# Redesigning a minibinder against a DinB family protein

The target is a DinB family protein from Bacillales, or possibly one domain of it. Its site combines a helical face, bearing hydrophobic and charged side chains, with neighboring loops.

Target sequence: MSDYIFSQLNFVRNNTLQLASTVDERKSEILLDGFGNHIKWNLGHIYFVQEKFAFHFNGEGMHLPPGFGELYASGTRPEHGADGGFALAEILGLLGGQMTRIESALSARLQEEVKQPYTTSKGLHLSKVNEFLSFCLYHEGMHFEKIKIILRLIEREDSRN

Starting binder, 83 residues: RLSRISERQREEFEALLDAFLEALRENPDRFASLEDEDGNSPATDAASLIVDIEDGLDRGTITPEAFSSKVRQIAEVIAAVLQ

Co-folded model of the target and the binder:
Amino acid sequence: MSDYIFSQLNFVRNNTLQLASTVDERKSEILLDGFGNHIKWNLGHIYFVQEKFAFHFNGEGMHLPPGFGELYASGTRPEHGADGGFALAEILGLLGGQMTRIESALSARLQEEVKQPYTTSKGLHLSKVNEFLSFCLYHEGMHFEKIKIILRLIEREDSRN
Amino acid sequence: RLSRISERQREEFEALLDAFLEALRENPDRFASLEDEDGNSPATDAASLIVDIEDGLDRGTITPEAFSSKVRQIAEVIAAVLQ
């Protein structure tokens, strides 16, 4: 039992959702010059990586709509604006329901060794369910900051006009 | 104790912000191609420093030394990409 990791995950997710509540569909799809992705991509990517780290490395199914991974997995990027993407509201709905479902599935299994241990690109070795979930605190925080930066630049440009 | 940021320093920051946005606009592929698999890039580095300065100015918590250091770092990031 570790209620604290889920308190942390919910804290981070609530901050993400609060920031995203100020973003409309148009702003979520603005691809700024010099940036490889936009706000909506970062939101979808947060959801995707949380599913992957919660379930995939332990050989379990991820809860992904059809086509979601092709749009938001690591190494993907938006193609030509809004074409073919998910609606912002749909992505926010997925994010809003995710932590309750993950907590229900994993709260009694935090010390479980996963089937496929993983070493991140920067050398952190992950082998237990709680280690994978703990990494997601960092991962979401990093993408939260990117959303904040992109939004600030969009809103600065809007206020200059 | 906390020193005030002068009007000249604020004007310098606004000019640097304009230069950053212009650099992005004129060199979008150059900046975007430097993004790593986590989405970190010179563009996000510079933008993060800009947000830090803005938040520090709004709260009255940024010292003239920290301000000047961050302004210089932004300029160095832009120059490094464009060299």
């Amino acid at each position: 039992m570790s209620d604290y990791i889920f308190s942390q995950l919910n804290f981070v997710r609530n901050n993400t959702l609060q920031l995203a509540s100020t973003v409309d569909e148009r702003k979520s799809e603005i691809l700024l010059d010099g940036f490889g992705n936009h706000i909506k991509w970062n939101l979808g990517h947060i959801y995707f990586v949380q599913e992957k780290f919660a379930f995939h490395f332990n050989g379990e199914g991820m809860h992904l709509p059809p086509g979601f991974g092709e749009l938001y997995a690591s190494g993907t990027r938006p193609e030509h604006g809004a074409d073919g993407g998910f609606a912002l509201a749909e992505i926010l709905g997925l994010l809003g329901g995710q932590m309750t479902r993950i907590e229900s599935a994993l709260s009694a299994r935090l010390q479980e060794e996963v089937k496929q241990p993983y070493t991140t690109s920067k050398g952190l070795h992950l082998s237990k369910v709680n280690e994978f979930l703990s990494f997601c605190l960092y991962h979401e925080g990093m993408h939260f900051e990117k959303i904040k930066i992109i939004l600030r630049l969009i809103e600065r440009e809007d206020s200059r006009n | 104790r906390l020193s005030r940021i002068s009007e000249r320093q604020r004007e310098e920051f606004e000019a640097l912000l304009d230069a950053f946005l212009e650099a992005l606009r004129e060199n979008p592929d150059r900046f975007a191609s430097l993004e790593d698999e986590d989405g970190n890039s010179p563009a996000t580095d510079a933008a993060s420093l800009i947000v830090d300065i803005e938040d520090g100015l709004d709260r009255g918590t940024i010292t003239p030394e920290a301000f000047s250091s961050k302004v210089r770092q932004i300029a160095e990031v832009i120059a490094a990409v464009l060299q």

The site's helices present Met142, Lys146, Ile149, Arg152, Leu153, Arg156, Glu157 and Arg160, and one loop runs from Asp33 to Asn37. All structures and binding changes here come from computer prediction, with nothing measured in a laboratory. Each variant alters the incumbent, the best binder so far, and is compared with it.

## Leucine 17 to tyrosine

Leu17, in the binder's first helix, rests against target Arg156. What does tyrosine do here?

Result: The variant is predicted to bind better and becomes the incumbent. Tyr17 lies against target Arg156, Glu157 and Arg160 and hydrogen-bonds to Glu157. The broad ring probably covers these long side chains more fully than leucine can.

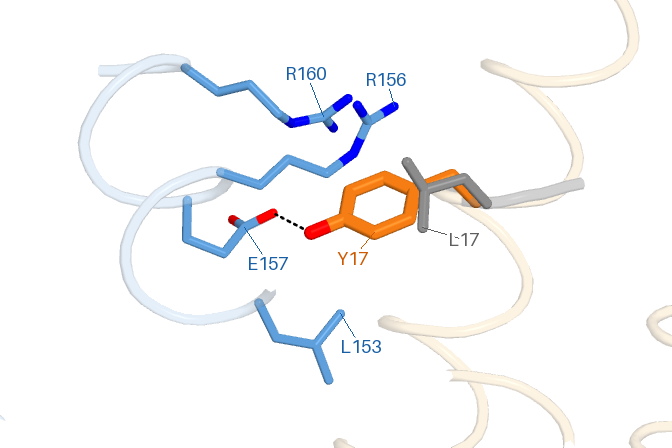
Leucine 17 to tyrosine near target Arg156, Glu157 and Arg160, with the old side chain gray, the new one orange and target residues blue. Each close-up shows one of several predicted models, with close polar atoms joined by dashes; the text follows the consensus of the predictions, so the two can differ.

## Aspartate 38 to serine, glycine 39 to tyrosine, glutamate 54 to glutamine

In a binder loop, Asp38 pairs with target Lys122 and touches Met142, while Gly39 grazes target Lys146. Glu54, in the third helix, forms salt bridges with target Arg152 and Arg156. How do these replacements fare together?

Result: They are predicted to be neutral, and the incumbent stays. Ser38 only brushes target Lys146, Tyr39 meets Met142, and Gln54 hydrogen-bonds to Arg156. New packing may offset the lost charge pairs.

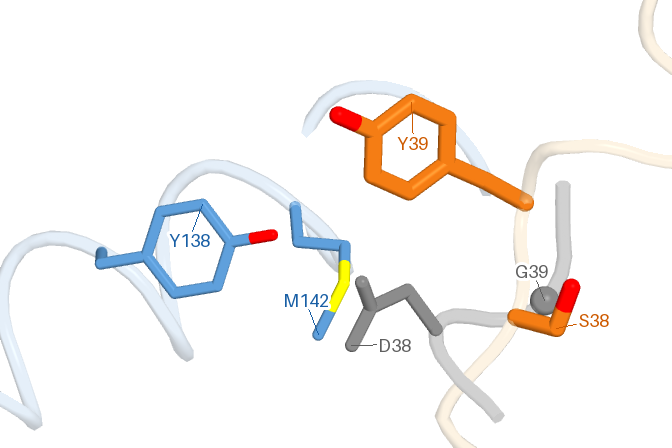
Glycine 39 to tyrosine and aspartate 38 to serine, near target Tyr138 and Met142.

## Phenylalanine 31 to tyrosine

Phe31, in the binder's second helix, sits against target Gly34. What follows from adding a hydroxyl?

Result: The calculation strongly disfavors it. Tyr31 still meets target Gly34, while binder Ala43 loses target Phe35. The hydroxyl may be hard to accommodate, but the contacts do not explain so large a penalty.

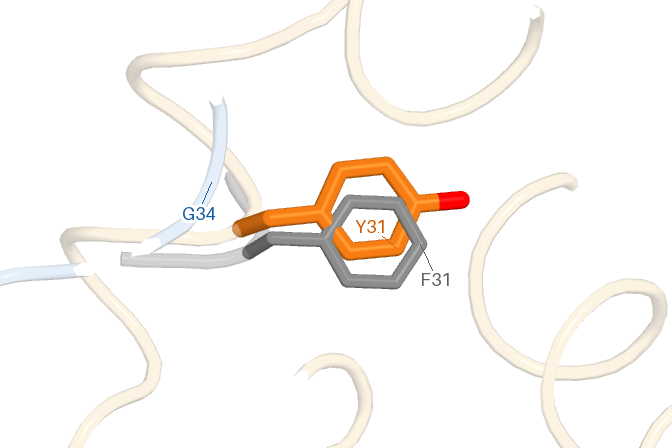
Phenylalanine 31 to tyrosine, beside target Gly34.

## Serine 48 to alanine

Ser48, in the binder's third helix, only skims target Glu145 and Ile149. Does removing its hydroxyl matter?

Result: Predicted binding is about the same, so the incumbent remains. Ala48 grazes target Ile149, and binder Asp55 loses its salt bridge to target Lys148. Neither that bridge nor the hydroxyl seems essential.

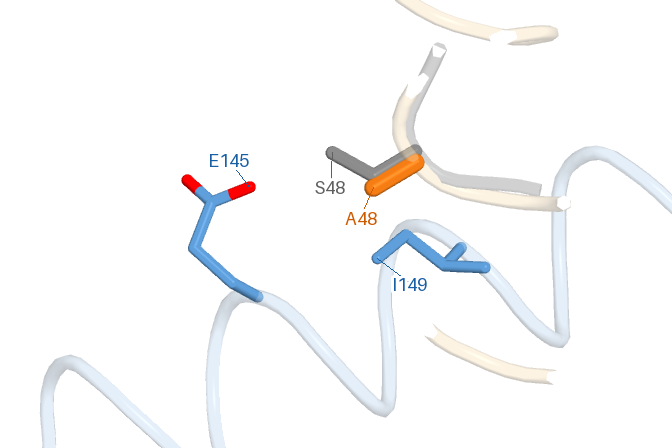
Serine 48 to alanine, near target Glu145 and Ile149.

## Glutamate 35 to arginine

The binder's loop residue Glu35 hydrogen-bonds to the backbone of target Gly36. What does reversing its charge do?

Result: The score is essentially level, and the replacement is not kept. Arg35 finds no lasting partner. Binder Glu37 and Asp38 gain hydrogen bonds to target Ser121 and Tyr138, perhaps compensating.

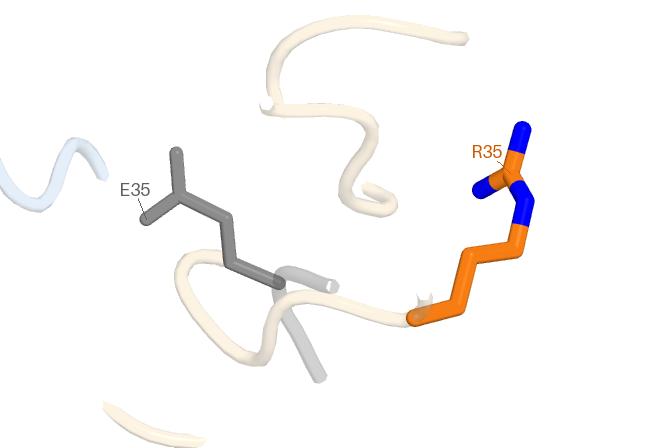
Glutamate 35 to arginine, with no target residue close enough to draw.

## Arginine 25 to asparagine, proline 28 to isoleucine, aspartate 38 to serine

Binder Arg25 brushes target Asp33, and Pro28 rests on it. Binder Asp38 contacts target Lys122 and Met142. What is the joint effect?

Result: This variant is computed to be highly unfavorable, and the binder shifts position. Asn25 meets target Asp33, Ile28 grazes Arg77, and Ser38 touches Tyr138. Losing proline's rigidity may unsettle the start of the second helix, though no replacement can be blamed alone.

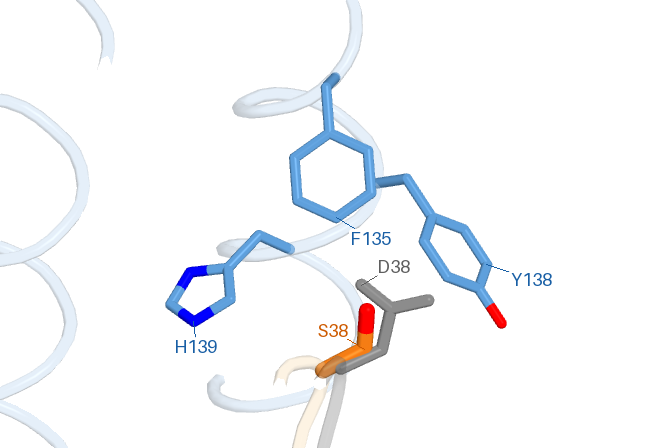
Aspartate 38 to serine, near target Phe135, Tyr138 and His139.

## Tyrosine 17 to phenylalanine

Binder Tyr17 covers target Arg156, Glu157 and Arg160, hydrogen-bonding to Glu157. How does the ring fare without its hydroxyl?

Result: The replacement is predicted to be neutral, and tyrosine stays. Phe17 gives up the hydrogen bond and settles against target Leu153 and Arg156. The aromatic ring, more than the hydroxyl, therefore seems to explain the advantage over leucine.

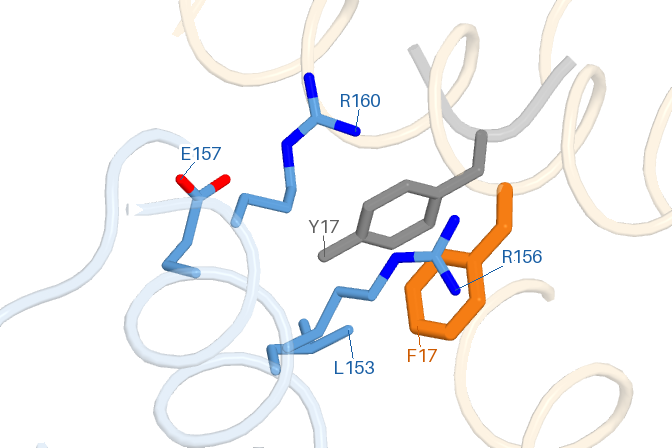
Tyrosine 17 to phenylalanine, near target Leu153, Arg156, Glu157 and Arg160.

## Proline 28 to tyrosine

Pro28, in the binder's second helix, leans on target Asp33. What happens with a large aromatic residue here?

Result: The variant is predicted to bind worse. Tyr28 touches target Asp33, Gly34 and His80, hydrogen-bonding to the histidine, but binder Ala32 loses target Gly34 and other contacts lapse. Proline's compact, constrained shape may matter more than extra reach.

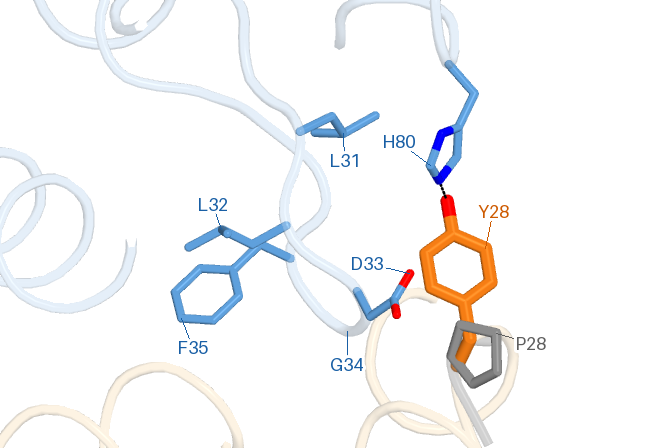
Proline 28 to tyrosine, near target Asp33, Gly34 and His80.

## Leucine 24 to aspartate

Leu24, in the binder's first helix, also lies against target Asp33. How does an acid compare?

Result: It is far inferior by the score. Asp24 hydrogen-bonds to the backbone of target Gly34 but sits close to the equally negative Asp33. Repulsion and the loss of a hydrophobic side chain probably outweigh the new bond.

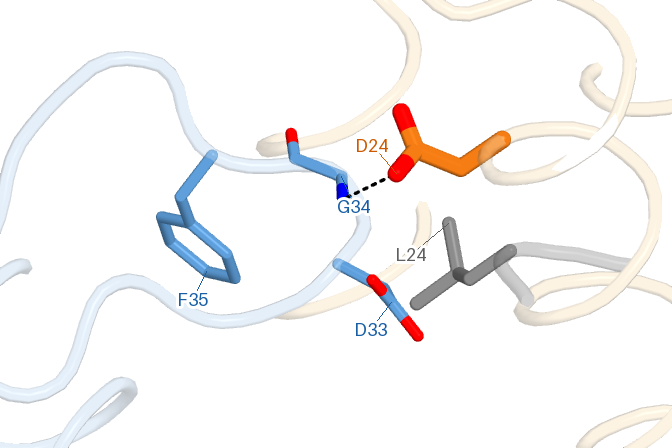
Leucine 24 to aspartate, beside target Asp33, Gly34 and Phe35.

## Glutamate 35 to lysine

Binder Glu35 still bonds to the backbone of target Gly36. What does lysine do in its place?

Result: The calculation shows no clear preference, leaving the incumbent in place. Like arginine, Lys35 makes no persistent target contact. In this incumbent, glutamate's bond appears dispensable.

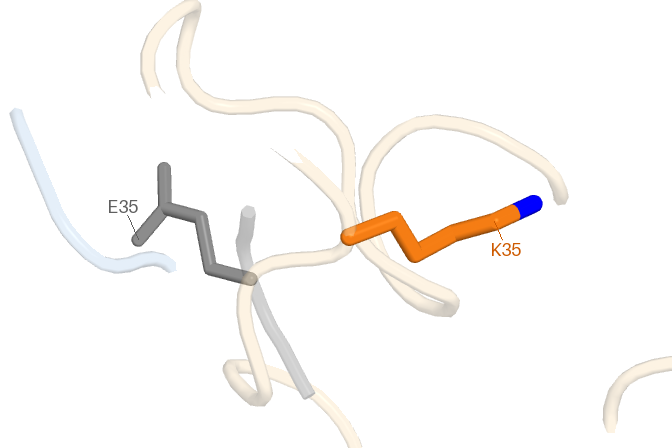
Glutamate 35 to lysine, with no target residue close enough to draw.

## Tyrosine 17 to aspartate

Binder Tyr17 spans target Arg156, Glu157 and Arg160. How does a short acid fare beside those arginines?

Result: The replacement is predicted to be deleterious. Asp17 forms a salt bridge with target Arg156, but the ring's packing disappears, as do binder Glu14's bridges to both arginines. Charge apparently cannot substitute for aromatic surface here.

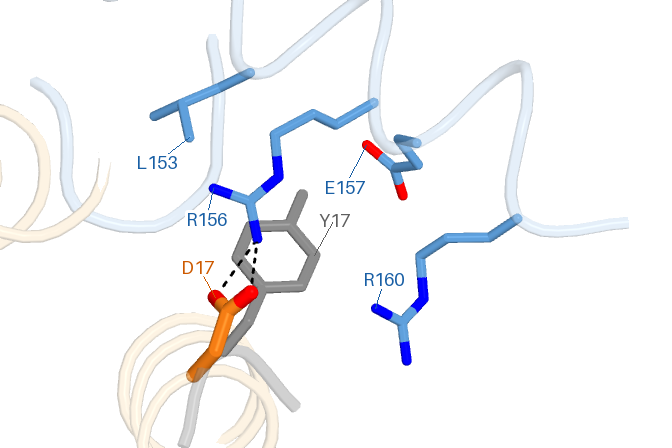
Tyrosine 17 to aspartate, near target Arg156, Glu157 and Arg160.

## Alanine 47 to glutamate

Ala47, in the binder's third helix, touches target Leu153. What does a longer, charged side chain do?

Result: Predicted binding is much worse. Glu47 pairs with target Arg152 and presses against Ile149 and Leu153, while binder Tyr17 loses target Glu157. Crowding a carboxylate against hydrophobic residues likely costs more than the salt bridge returns.

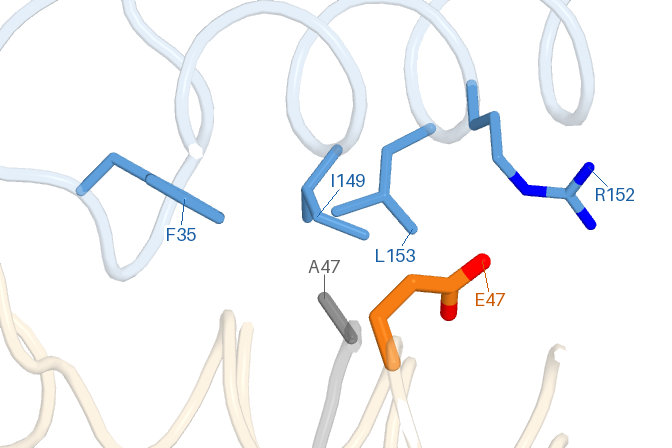
Alanine 47 to glutamate, near target Ile149, Arg152 and Leu153.

## Alanine 43 to glutamate

Ala43, in the same binder helix, rests on target Phe35. How does glutamate fare there?

Result: The calculation heavily disfavors it. Glu43 still touches target Phe35 but gains no charged partner, and binder Thr44 loses that ring. The acid probably sheds water without compensation.

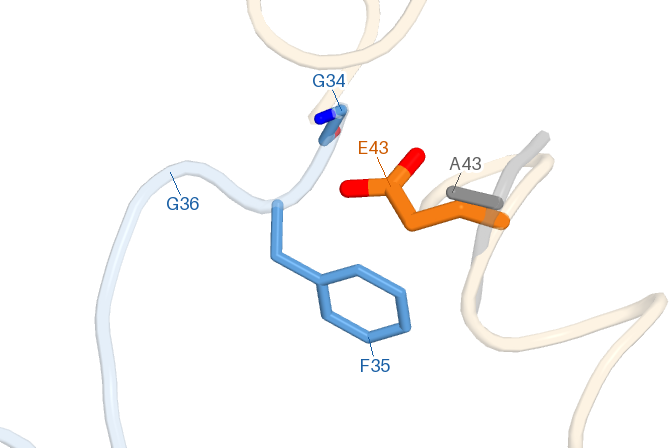
Alanine 43 to glutamate, near target Gly34, Phe35 and Gly36.

## Valine 71 to alanine

Val71, in the binder's fourth helix, has no stable contact with the target. Does shrinking it matter?

Result: The variant is superior by the score and becomes the incumbent. Ala71 also stays off the target, but binder Phe13, Phe20 and Leu24 now meet target Arg156, Leu153 and Phe35, respectively, while some other contacts lapse. The effect is presumably indirect, perhaps through resettling of the binder's helices.

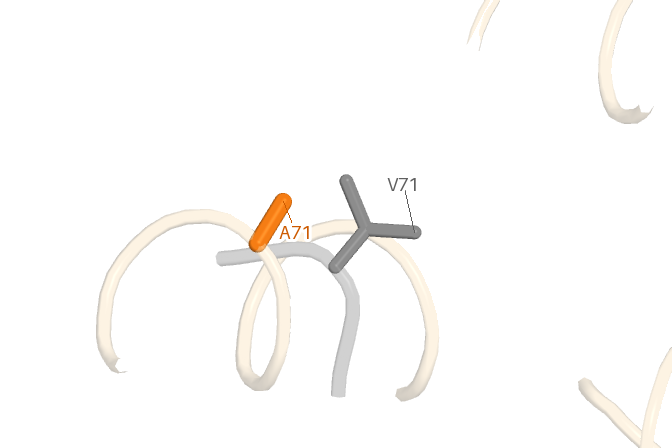
Valine 71 to alanine, with no target residue close enough to draw.

## Glutamate 14 to lysine

Glu14, in the binder's first helix, forms a salt bridge with target Arg156. What follows from reversing this charge?

Result: The replacement is computed to be unfavorable. Lys14 holds no target contact, and binder Tyr17 no longer packs against target Glu157. Lysine forfeits the bridge and is probably repelled by the nearby arginines.

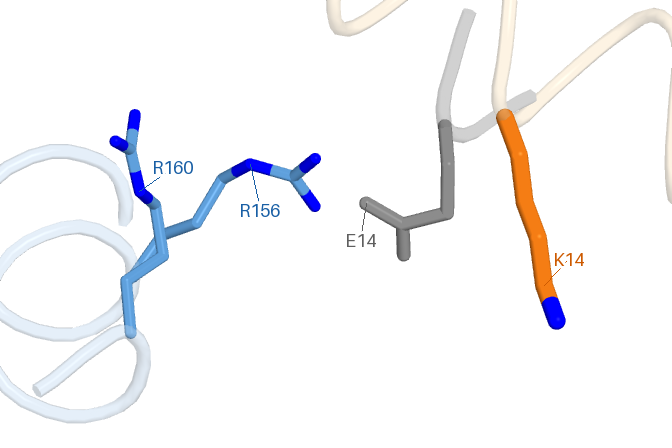
Glutamate 14 to lysine, near target Arg156 and Arg160.

## Glutamate 35 to arginine, with Ala71 present

In the current incumbent, binder Glu35 packs against target Gly36 and hydrogen-bonds to both its backbone and Asn37. What does arginine do in this setting?

Result: This time the variant is predicted to bind worse. Arg35 again lacks a partner, and binder Leu24 and Pro28 lose contacts with the target loop. Glutamate is more engaged in this incumbent, which may explain why a previously neutral replacement now carries a cost.

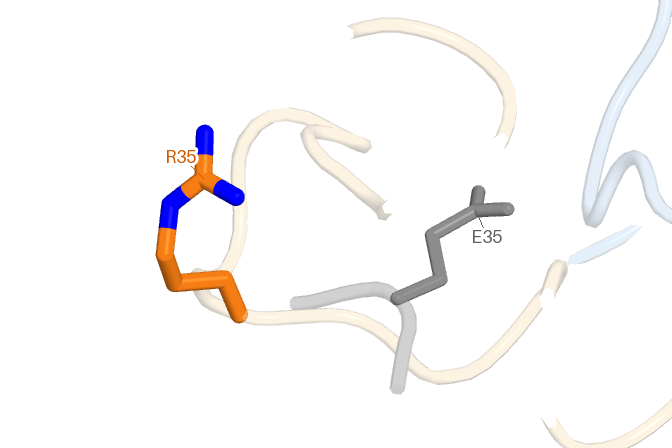
Glutamate 35 to arginine in the Ala71 binder, with no target residue close enough to draw.

## Tyrosine 17 to histidine, proline 28 to arginine, aspartate 38 to histidine

Binder Tyr17 covers target Arg156, Glu157 and Arg160, and Pro28 touches target Asp33. Binder Asp38 meets target Met142 and makes a backbone hydrogen bond with Lys146. How does the combination fare?

Result: It is predicted to be severely deleterious. His17 touches and hydrogen-bonds to target Arg156 alone, Arg28 pairs with Asp33, and His38 keeps Met142 but loses the Lys146 bond. Reduced ring coverage and the missing proline may both contribute, but their effects cannot be separated.

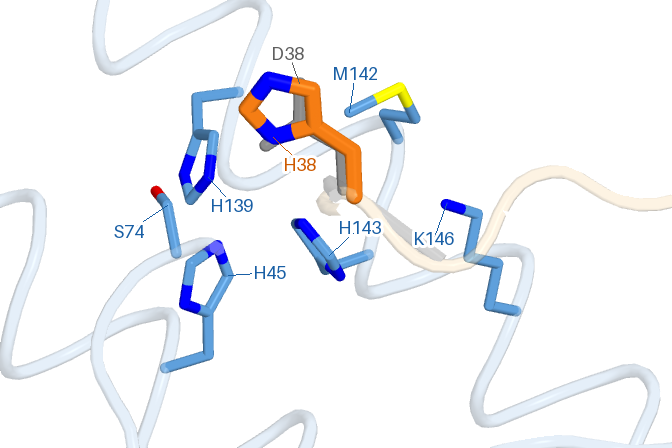
Aspartate 38 to histidine, near target His45, Met142, His143 and Lys146.

## Alanine 32 to isoleucine, threonine 44 to valine, glutamate 54 to aspartate

Binder Ala32 shares a backbone hydrogen bond with target Gly34, Thr44 touches target Lys146, and Glu54 pairs with target Arg152 and Arg156. What do these replacements do together?

Result: The calculation favors this variant, making it the incumbent. Ile32 lies along target Gly34, Phe35 and Gly36, Val44 meets Phe35, and Asp54 keeps both salt bridges while packing against the arginines. Binder Asp58 also pairs with target Arg152. Fuller hydrophobic coverage of the loop is a plausible reason, though no single replacement can be credited.

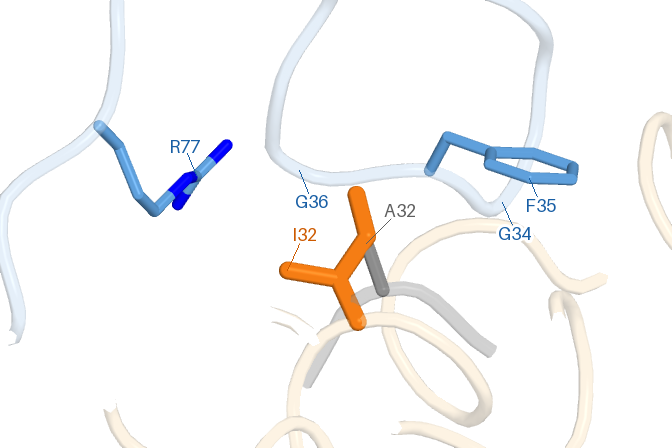
Alanine 32 to isoleucine, near target Gly34, Phe35, Gly36 and Arg77.

## What the target wants from a binder

The best design overall carries Tyr17, Ile32, Val44, Asp54 and Ala71. It is predicted to bind far better than the starting binder, with a confidently modelled interface.

Final binder: RLSRISERQREEFEALYDAFLEALRENPDRFISLEDEDGNSPAVDAASLIVDIDDGLDRGTITPEAFSSKARQIAEVIAAVLQ

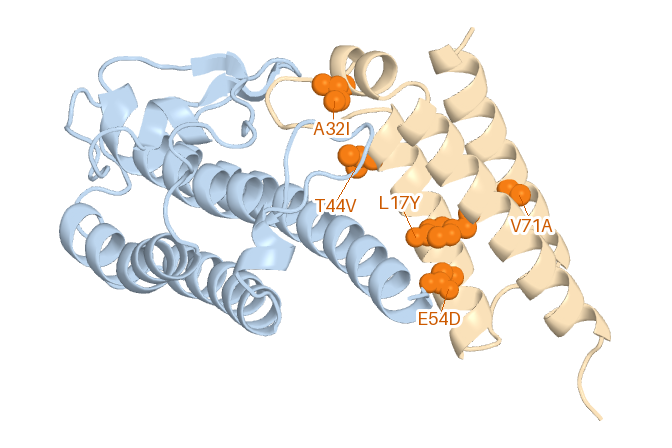
The final complex, with the target pale blue, the binder pale orange and side chains that differ from the start as orange spheres.

On the target's helical face, the predictions favor an aromatic ring at binder position 17, against target Arg156, with acids around it. Binder Glu14, Asp18, Asp54 and Asp58 pair with the target's Arg152, Arg156 and Arg160 cluster, while Phe20 and Val51 cover target Leu153 and Ile149.

Along the target loop from Asp33 to Gly36, they favor nonpolar binder residues: Leu24, Phe31, a small Ala43 and, tested only together with Asp54, Ile32 and Val44. Binder Glu35 is best kept for its bond to that loop. Pro28 and Ala71 are also preferred, perhaps for their effect on the binder's shape.

The predictions disfavor acids at binder positions 17, 24, 43 and 47, lysine at 14, and tyrosine at 28 or 31. A new salt bridge or hydrogen bond is not expected to help when it comes at the expense of well-fitted packing.